# Minibinder mutants against a Hymenobacter bleomycin resistance protein

The target is a bleomycin resistance protein from Hymenobacter, with this sequence: MVTPIFRIFDYQKACEFYVEWLGFHIDWEERPAQGPLYMQVSRGDIVLHLTGHHGDSCPGSKVMAEINGLLAYHHLLTQKDYPFMRPNLKKTNWSDKVMQAEVIDPFGNRVVFVEACG

Its binding site spans a helix carrying Leu71, His74 and His75, a loop carrying Arg86, and strands carrying Asn88, Leu89, Lys90, Lys91 and Met99, with Cys117 nearby.

The starting design is a helical minibinder of 75 residues: GNFGGYSEIDYYNNVVEVLAELEGFELMSLSKAMDIYDRMAERMEKEGLFEKMKKLSFKERLALLREVMEEVLAD

Here is the predicted structure of the unmutated complex.
């Protein structure tokens, strides 16, 4: 198992994107009152670390995450009140039997949700 | 699919709006949905409907896609 580390710049904006919109859960966090924010968020089998520390990750990282129920999840996301972007739904560039929906967080990090159809 | 020059992203995103109207959408397998996407795209390409889509409003596009989907599901 691999745990991606995304660079973030704002706790509230990260929570709005990952928790309120994407439906991730905050598993734990280290509060930033005296230092950089660091937190773990998860949804199903997807686990991410979000860091305010410049040395932990570069901004604009991209990960691919396999899920079940991609079309229902995509539809759910498009029905929620997060108006900054619509997730792109398409076949992947590397297989016409795999669909993807890409989201981009406020910091330029990308999660590509994928599901293989057979 | 070539989609007749119509946006691939718009096609998939527009069709999922119509799929979501179907009973059982929440439980629909991706394999079944992809079959519907492919059969609709094939029919639309054959009938020149992607060119028509470019000139329609969003509501009109969904209405056209509903008609094509009904035809595909009737097969």
């Amino acid at each position: 198992m691999v745990t991606p580390i995304f660079r973030i710049f704002d706790y509230q904006k990260a929570c709005e994107f990952y928790v309120e919109w994407l439906g991730f859960h905050i598993d734990w966090e280290e509060r930033p009152a005296q230092g950089p924010l660091y937190m773990q968020v998860s949804r199903g089998d997807i686990v991410l670390h979000l860091t305010g520390h410049h040395g932990d990750s570069c901004p604009g990282s991209k990960v691919m995450a396999e899920i079940n129920g991609l079309l229902a999840y995509h539809h759910l996301l498009t029905q929620k009140d997060y108006p900054f972007m619509r997730p792109n739904l398409k076949k992947t560039n590397w297989s016409d039997k795999v669909m993807q929906a890409e989201v981009i967080d406020p910091f330029g990090n990308r999660v590509v949700f994928v599901e293989a159809c057979g | 699919g070539n989609f007749g020059g119509y946006s691939e992203i718009d096609y998939y995103n527009n069709v999922v709006e119509v799929l979501a109207e179907l009973e059982g959408f929440e439980l629909m397998s991706l394999s079944k949905a992809m079959d519907i996407y492919d059969r609709m795209a094939e029919r639309m390409e054959k009938e020149g409907l992607f060119e028509k889509m470019k000139k329609l409003s969003f509501k009109e596009r969904l209405a056209l896609l509903r008609e094509v989907m009904e035809e595909v599901l009737a097969d």

All structures here are computed, and each outcome is inferred from a model's assessment of the predicted interface, so neither is measured. Every mutant is made from the running best binder and compared with it.

## Leu19 to Tyr, Glu26 to Arg

With tyrosine in place of Leu19 and arginine in place of Glu26, the design is far less likely to bind, by the model. The original residues only graze target Leu71 and Ala72, respectively, and the mutant has no reliable pose. Added bulk or the charge reversal could be responsible.

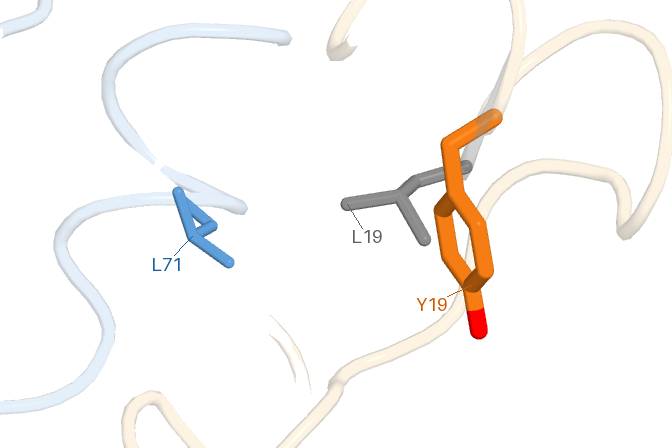
Tyrosine in place of Leu19 near target Leu71, with the old side chain gray, the new one orange and the target residue blue. Only one of the repeated predictions is pictured each time, with dashes for its possible hydrogen bonds; the text follows the consensus of the predictions, so the two can differ.

## Ile9 to Ser, Leu30 to Val

Serine in place of Ile9 and valine in place of Leu30 leave the predicted chance of binding about the same. Ile9 rests against target Asn88 and Lys90, whereas serine only brushes Asn88 and Leu89. Val30 keeps leucine's contacts with target Leu71, Met99, Glu115 and Cys117 but loses Ala116. Binder Ala33 settles against target Leu71, perhaps compensating. Neither mutation is kept.

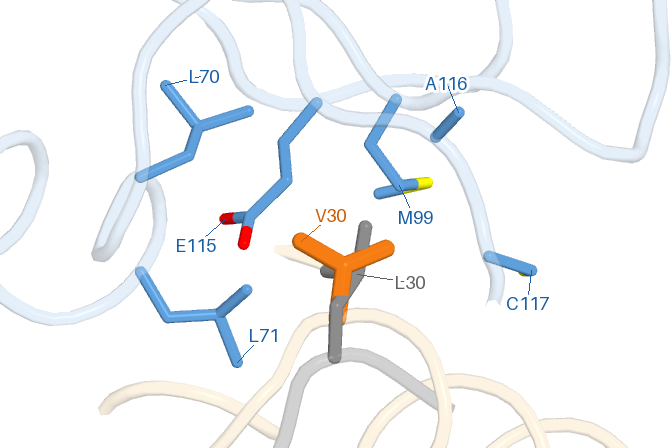
Valine in place of Leu30, among target Leu70, Leu71, Met99, Glu115, Ala116 and Cys117.

## Ile9 to Val, Ala20 to Ser

The model finds binding less likely with valine in place of Ile9 and serine in place of Ala20. Valine shortens the side chain that meets target Asn88 and Lys90, while serine adds polarity where alanine lies against target His75. The mutant's placement is uncertain, and the two effects cannot be separated.

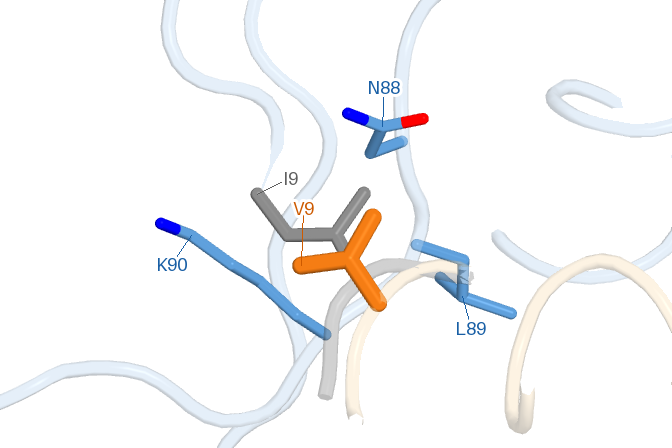
Valine in place of Ile9, beside target Asn88, Leu89 and Lys90.

## Ile9 to Asp, Asn13 to Glu

Aspartate in place of Ile9, together with glutamate in place of Asn13, lowers the predicted likelihood of binding. Asn13 hydrogen-bonds to target His74 and the backbone of Leu89, and Ile9 supplies nonpolar packing nearby. Both become acids, which are costly to bury without a partner, but no dependable pose shows whether that is the cause.

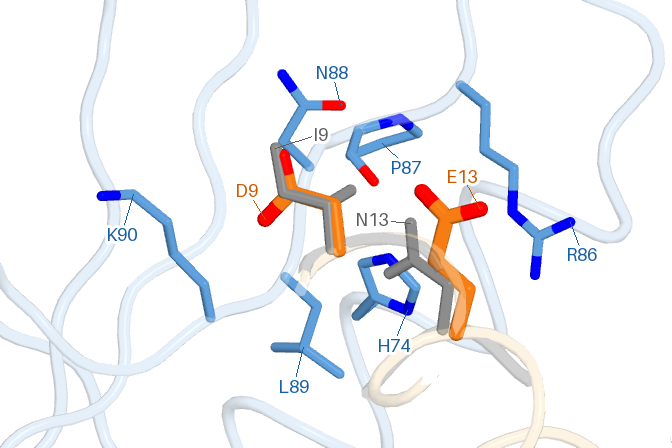
Aspartate in place of Ile9 and glutamate in place of Asn13, laid onto the earlier pose near target His74 and Arg86 through Lys90.

## Leu30 to Val, Met34 to Leu

A mutant with valine in place of Leu30 and leucine in place of Met34 is far less likely to bind, by the model. Both original residues contact target Met99 and Cys117 from the binder's second helix. Shortening them together may loosen this shared patch, although the mutant cannot be placed with confidence.

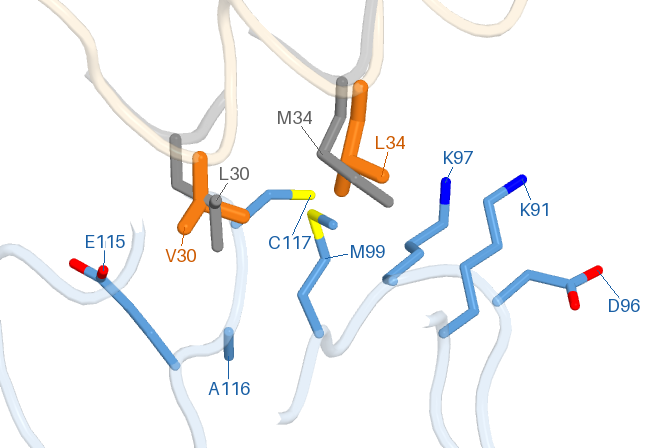
Valine in place of Leu30 and leucine in place of Met34, with target residues including Lys91, Met99 and Cys117.

## Glu8 to Arg, Val16 to Leu

Arginine in place of Glu8 and leucine in place of Val16 make binding much less likely in the model. Glu8 skims target Lys90 and Lys91, which could repel arginine. Val16 nestles against target Leu71 and Leu89, where leucine may be too long. No clear pose emerges to test either idea.

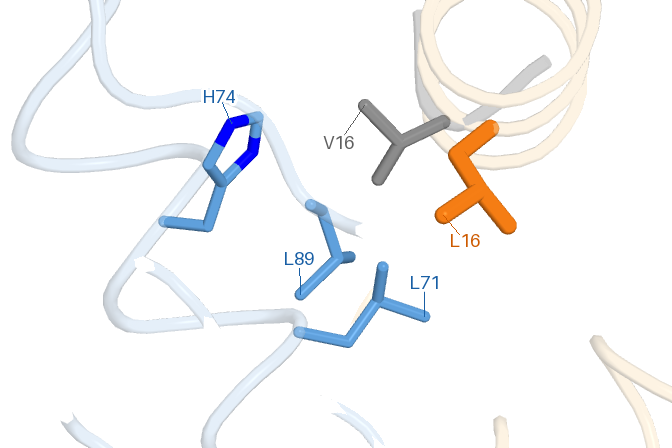
Leucine in place of Val16, facing target Leu71, His74 and Leu89.

## Met34 to Leu, Arg61 to Gln

With leucine in place of Met34 and glutamine in place of Arg61, the design is more likely to bind, by the model, and becomes the running best. Leu34 retains methionine's contacts with target Lys91, Met99 and Cys117 and adds Lys97. Binder Asn13 gains packing against target His74 and a hydrogen bond to the Pro87 backbone, and binder Glu17 gains one to target His75.

Position 61, in the fourth helix, has no lasting target contact before or after, though shedding a positive charge may suit this basic site. Neither mutation can be credited alone.

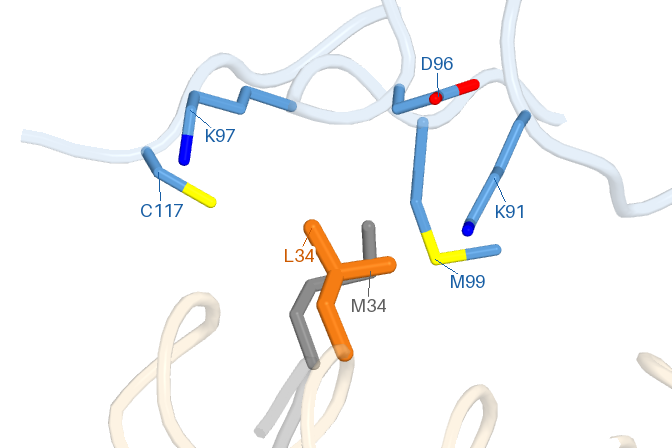
Leucine in place of Met34, near target Lys91, Asp96, Lys97, Met99 and Cys117.

## Glu8 to Gly, Val16 to Pro

Glycine in place of Glu8 and proline in place of Val16 sharply reduce the predicted chance of binding. In the running best, Glu8 lies against target Lys90, and Val16 against Leu71 and Leu89. Glycine and proline both tend to destabilize helices, so a disrupted first helix may explain why no reliable pose remains.

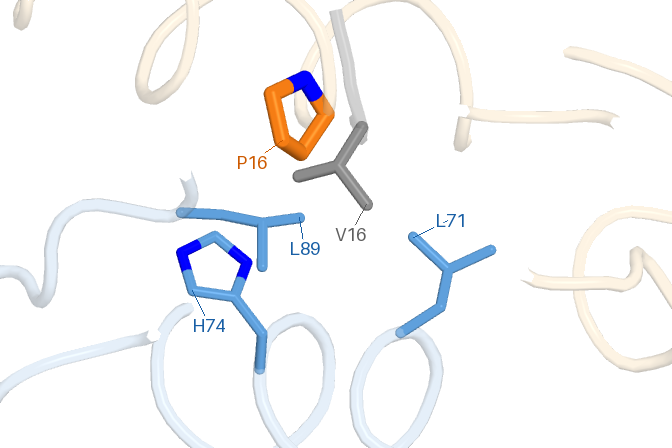
Proline in place of Val16, beside target Leu71, His74 and Leu89.

## Glu17 to Thr, Ala33 to Gln

The model rates binding far less likely with threonine in place of Glu17 and glutamine in place of Ala33. Glu17 hydrogen-bonds to target His75 and Gln79, which threonine may be too short to reach. Ala33 just meets target Leu71, where glutamine could crowd the interface. The mutant's own contacts are unresolved.

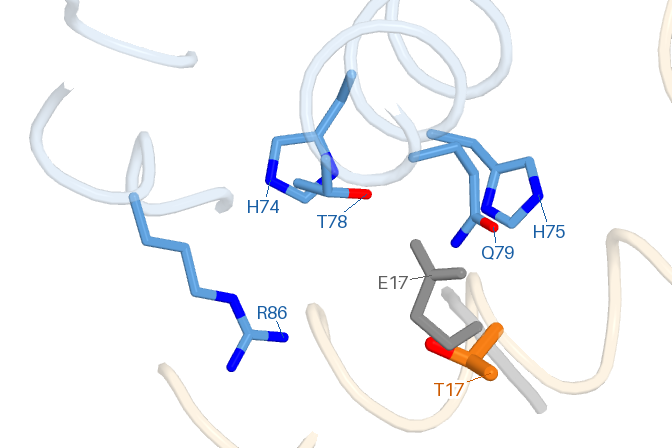
Threonine in place of Glu17, near target His74, His75, Thr78, Gln79 and Arg86.

## Leu27 to Glu

Glutamate in place of Leu27 makes the design far more likely to bind, by the model, and is carried forward. Neither side chain at this loop position holds a steady contact with the target, so contacts do not explain the gain. Glutamate may suit a solvent-facing position better, or its charge may complement the basic site from a distance.

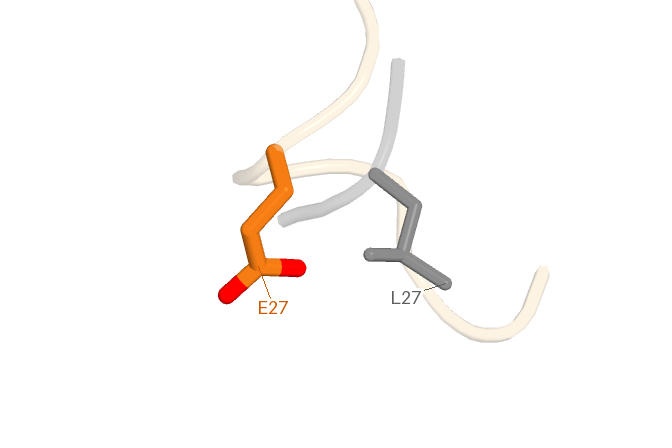
Glutamate in place of Leu27, with the old binder laid onto the new pose and no target residue close enough to draw.

## Glu17 to Asp, Ala20 to Ser

Binding is predicted to be less likely with aspartate in place of Glu17 and serine in place of Ala20. The shorter acid trades a hydrogen bond to target His75 for a salt bridge with Arg86, while serine, like alanine, rests on His75. The new salt bridge apparently does not offset the lost bond, the added hydroxyl or both.

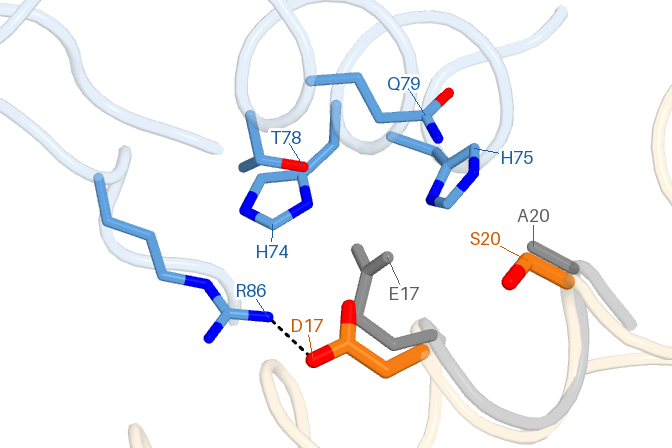
Aspartate in place of Glu17 and serine in place of Ala20, with target residues including His75 and Arg86.

## Val16 to His, Ala20 to Lys

Histidine in place of Val16 and lysine in place of Ala20 leave the design much less likely to bind in the model. Two small nonpolar residues, fitted against target Leu71, Leu89 and His75, give way to larger polar ones. No trustworthy pose results, plausibly because the first helix can no longer approach closely.

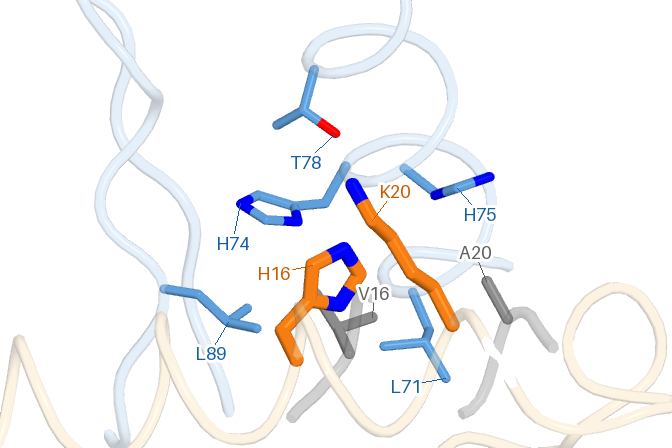
Histidine in place of Val16 and lysine in place of Ala20, near target Leu71, His74, His75, Thr78 and Leu89.

## Asn13 to Trp

With tryptophan in place of Asn13, the modelled likelihood of binding falls steeply. Asparagine contacts target His74 and Arg86 and hydrogen-bonds to His74 and the backbones of Pro87 and Leu89. Tryptophan merely grazes His74.

The binder shifts: Ile9 leaves target Asn88 and Tyr12 leaves target Leu89 and Lys90, while Val16 and Leu30 pick up target His75 and Leu70, respectively. The large ring appears to pry the first helix away from the target strand.

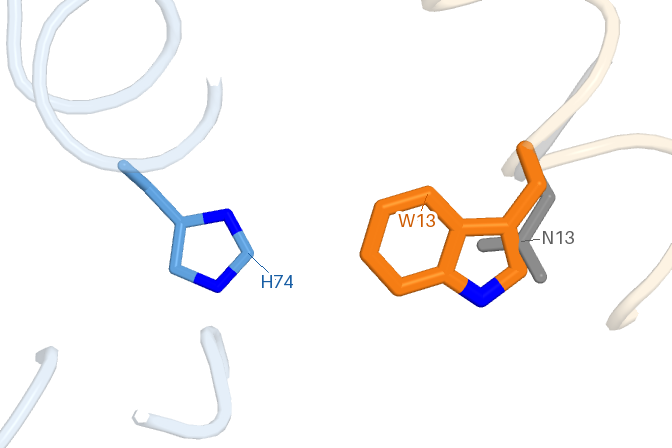
Tryptophan in place of Asn13 near target His74, with the old binder laid onto the new pose.

## Ile9 to Val, Val16 to Met

Valine in place of Ile9 and methionine in place of Val16 give a mutant far less likely to bind, by the model. Ile9 contacts target Asn88, and Val16 contacts Leu71 and Leu89, but their replacements cannot be reliably located. Position 16 seems to favor compact valine, though every substitution there comes with a second mutation.

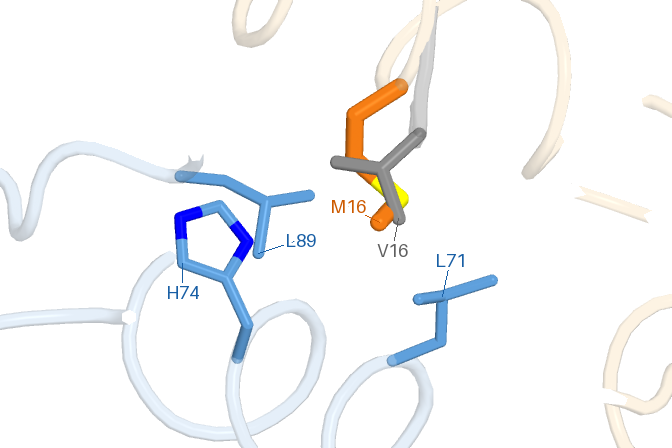
Methionine in place of Val16, facing target Leu71, His74 and Leu89.

## Asn13 to Glu, Tyr37 to Glu

The model finds binding more likely with glutamate in place of both Asn13 and Tyr37, and this mutant becomes the running best. Glu13 gives up asparagine's hydrogen bonds but stays against target His74 and forms a salt bridge with Arg86. Tyr37 only brushes target Leu71, Leu89 and Met99, whereas Glu37 pairs with Lys91.

Binder Asp10 also bridges to target Arg86, and Glu8 gains contact with target Lys90. Val16 exchanges target Leu89 for His75, and Tyr12 loses target Lys91. Charge pairing probably drives the gain, though neither mutation is isolated. Glu13 fares worse in the earlier mutant with Asp9, so its context seems to matter.

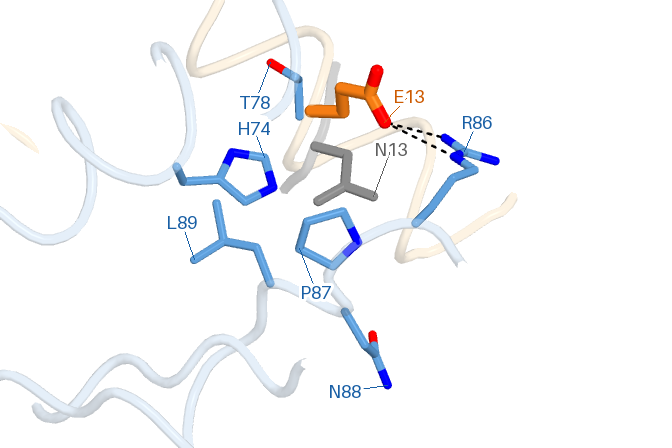
Glutamate in place of Asn13, among target His74, Thr78 and Arg86 through Leu89.

## Leu19 to Lys, Asp38 to Thr

Lysine in place of Leu19 and threonine in place of Asp38 greatly lower the predicted chance of binding. Leu19 lightly touches target Leu71, an unpromising neighbor for a charge, and threonine cannot reproduce Asp38's salt bridge with target Lys91. Both mutations also make the binder less negative. Without a dependable pose, the cause stays open.

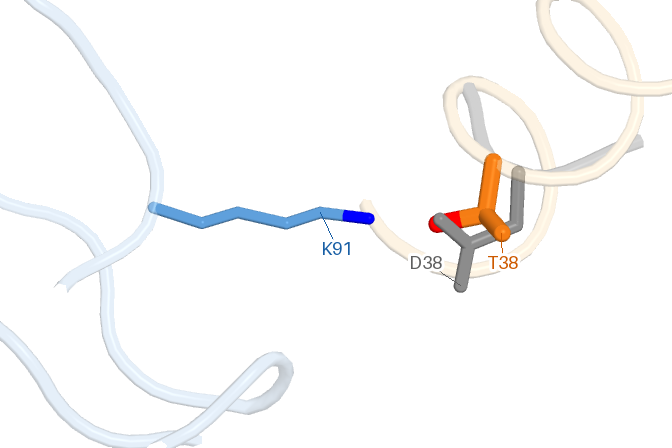
Threonine in place of Asp38 near target Lys91, with the mutant laid onto the earlier pose.

## Leu34 to Tyr, Glu37 to Asp

With tyrosine in place of Leu34 and aspartate in place of Glu37, the design is far less likely to bind, by the model. Tyrosine still meets target Met99 and Cys117, but the shorter acid loses the salt bridge to Lys91. The pose moves, separating binder Glu8, Ile9 and Asp10 from target Lys90, Asn88 and Arg86, respectively, while Leu30 gains target Leu70. Tyrosine's bulk, aspartate's limited reach or both could be responsible.

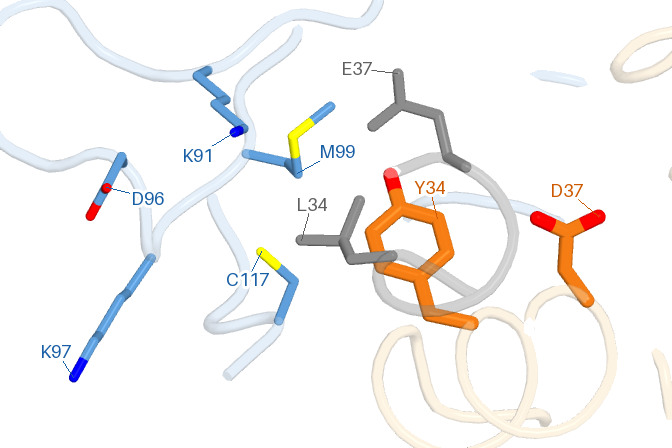
Tyrosine in place of Leu34 and aspartate in place of Glu37, with target residues including Lys91, Met99 and Cys117.

## Ile9 to Ser

Serine in place of Ile9, on its own, makes binding less likely in the model. Isoleucine lies against target Arg86 and Asn88. Serine loses Arg86 but keeps Asn88, hydrogen-bonding to it and to the Leu89 backbone. Binder Glu8 gains a hydrogen bond to the backbone of target Lys91, and Tyr12 regains contact with that lysine. Nonpolar packing seems worth more here than extra hydrogen bonds, which must compete with water.

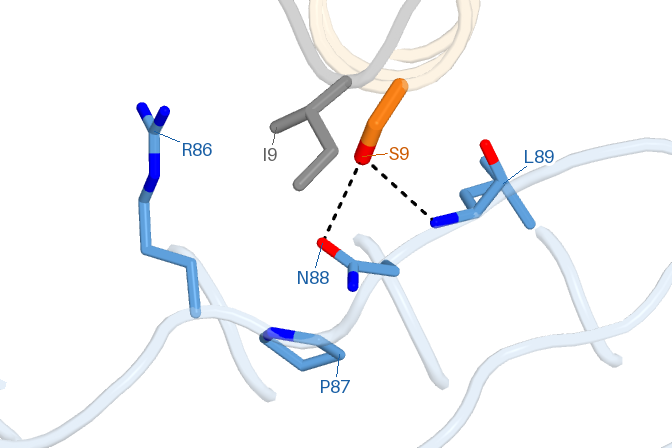
Serine in place of Ile9, beside target Arg86, Pro87, Asn88 and Leu89.

## The final design and what the target wants

The overall best has glutamate in place of Asn13, Leu27 and Tyr37, leucine in place of Met34 and glutamine in place of Arg61. By the model, it is far more likely to bind than the starting design, and its interface is predicted with confidence.

Final sequence: GNFGGYSEIDYYENVVEVLAELEGFEEMSLSKALDIEDRMAERMEKEGLFEKMKKLSFKEQLALLREVMEEVLAD

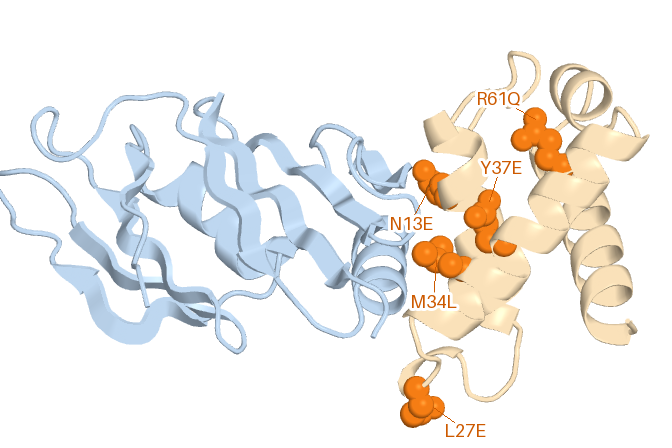
The whole final complex, with the target pale blue, the binder pale orange and side chains that differ from the start as orange spheres.

The predictions favor a closely fitted nonpolar center. Small binder residues Val16 and Ala20 lie against the target helix at Leu71 and His75, Leu30 and Leu34 cover target Met99 and Cys117, and Ile9 rests on target Arg86 and Asn88. Binder Tyr12 and Phe25 add aromatic packing, although no mutant tests them.

Around that center, the model favors acids that reach their partners: binder Asp10 and Glu13 for target Arg86, Glu37 and Asp38 for target Lys91, and Glu17 for target His75 and Gln79. It also strongly prefers glutamate to leucine at binder position 27, outside the contact surface.

The predictions argue against tryptophan at binder position 13 and, in the final design, serine at 9. Less directly, the paired mutations suggest avoiding larger or polar residues at 16 and 20, helix breakers in the first helix, added positive charge, shorter acids at 17 and 37, and shortening positions 30 and 34 together.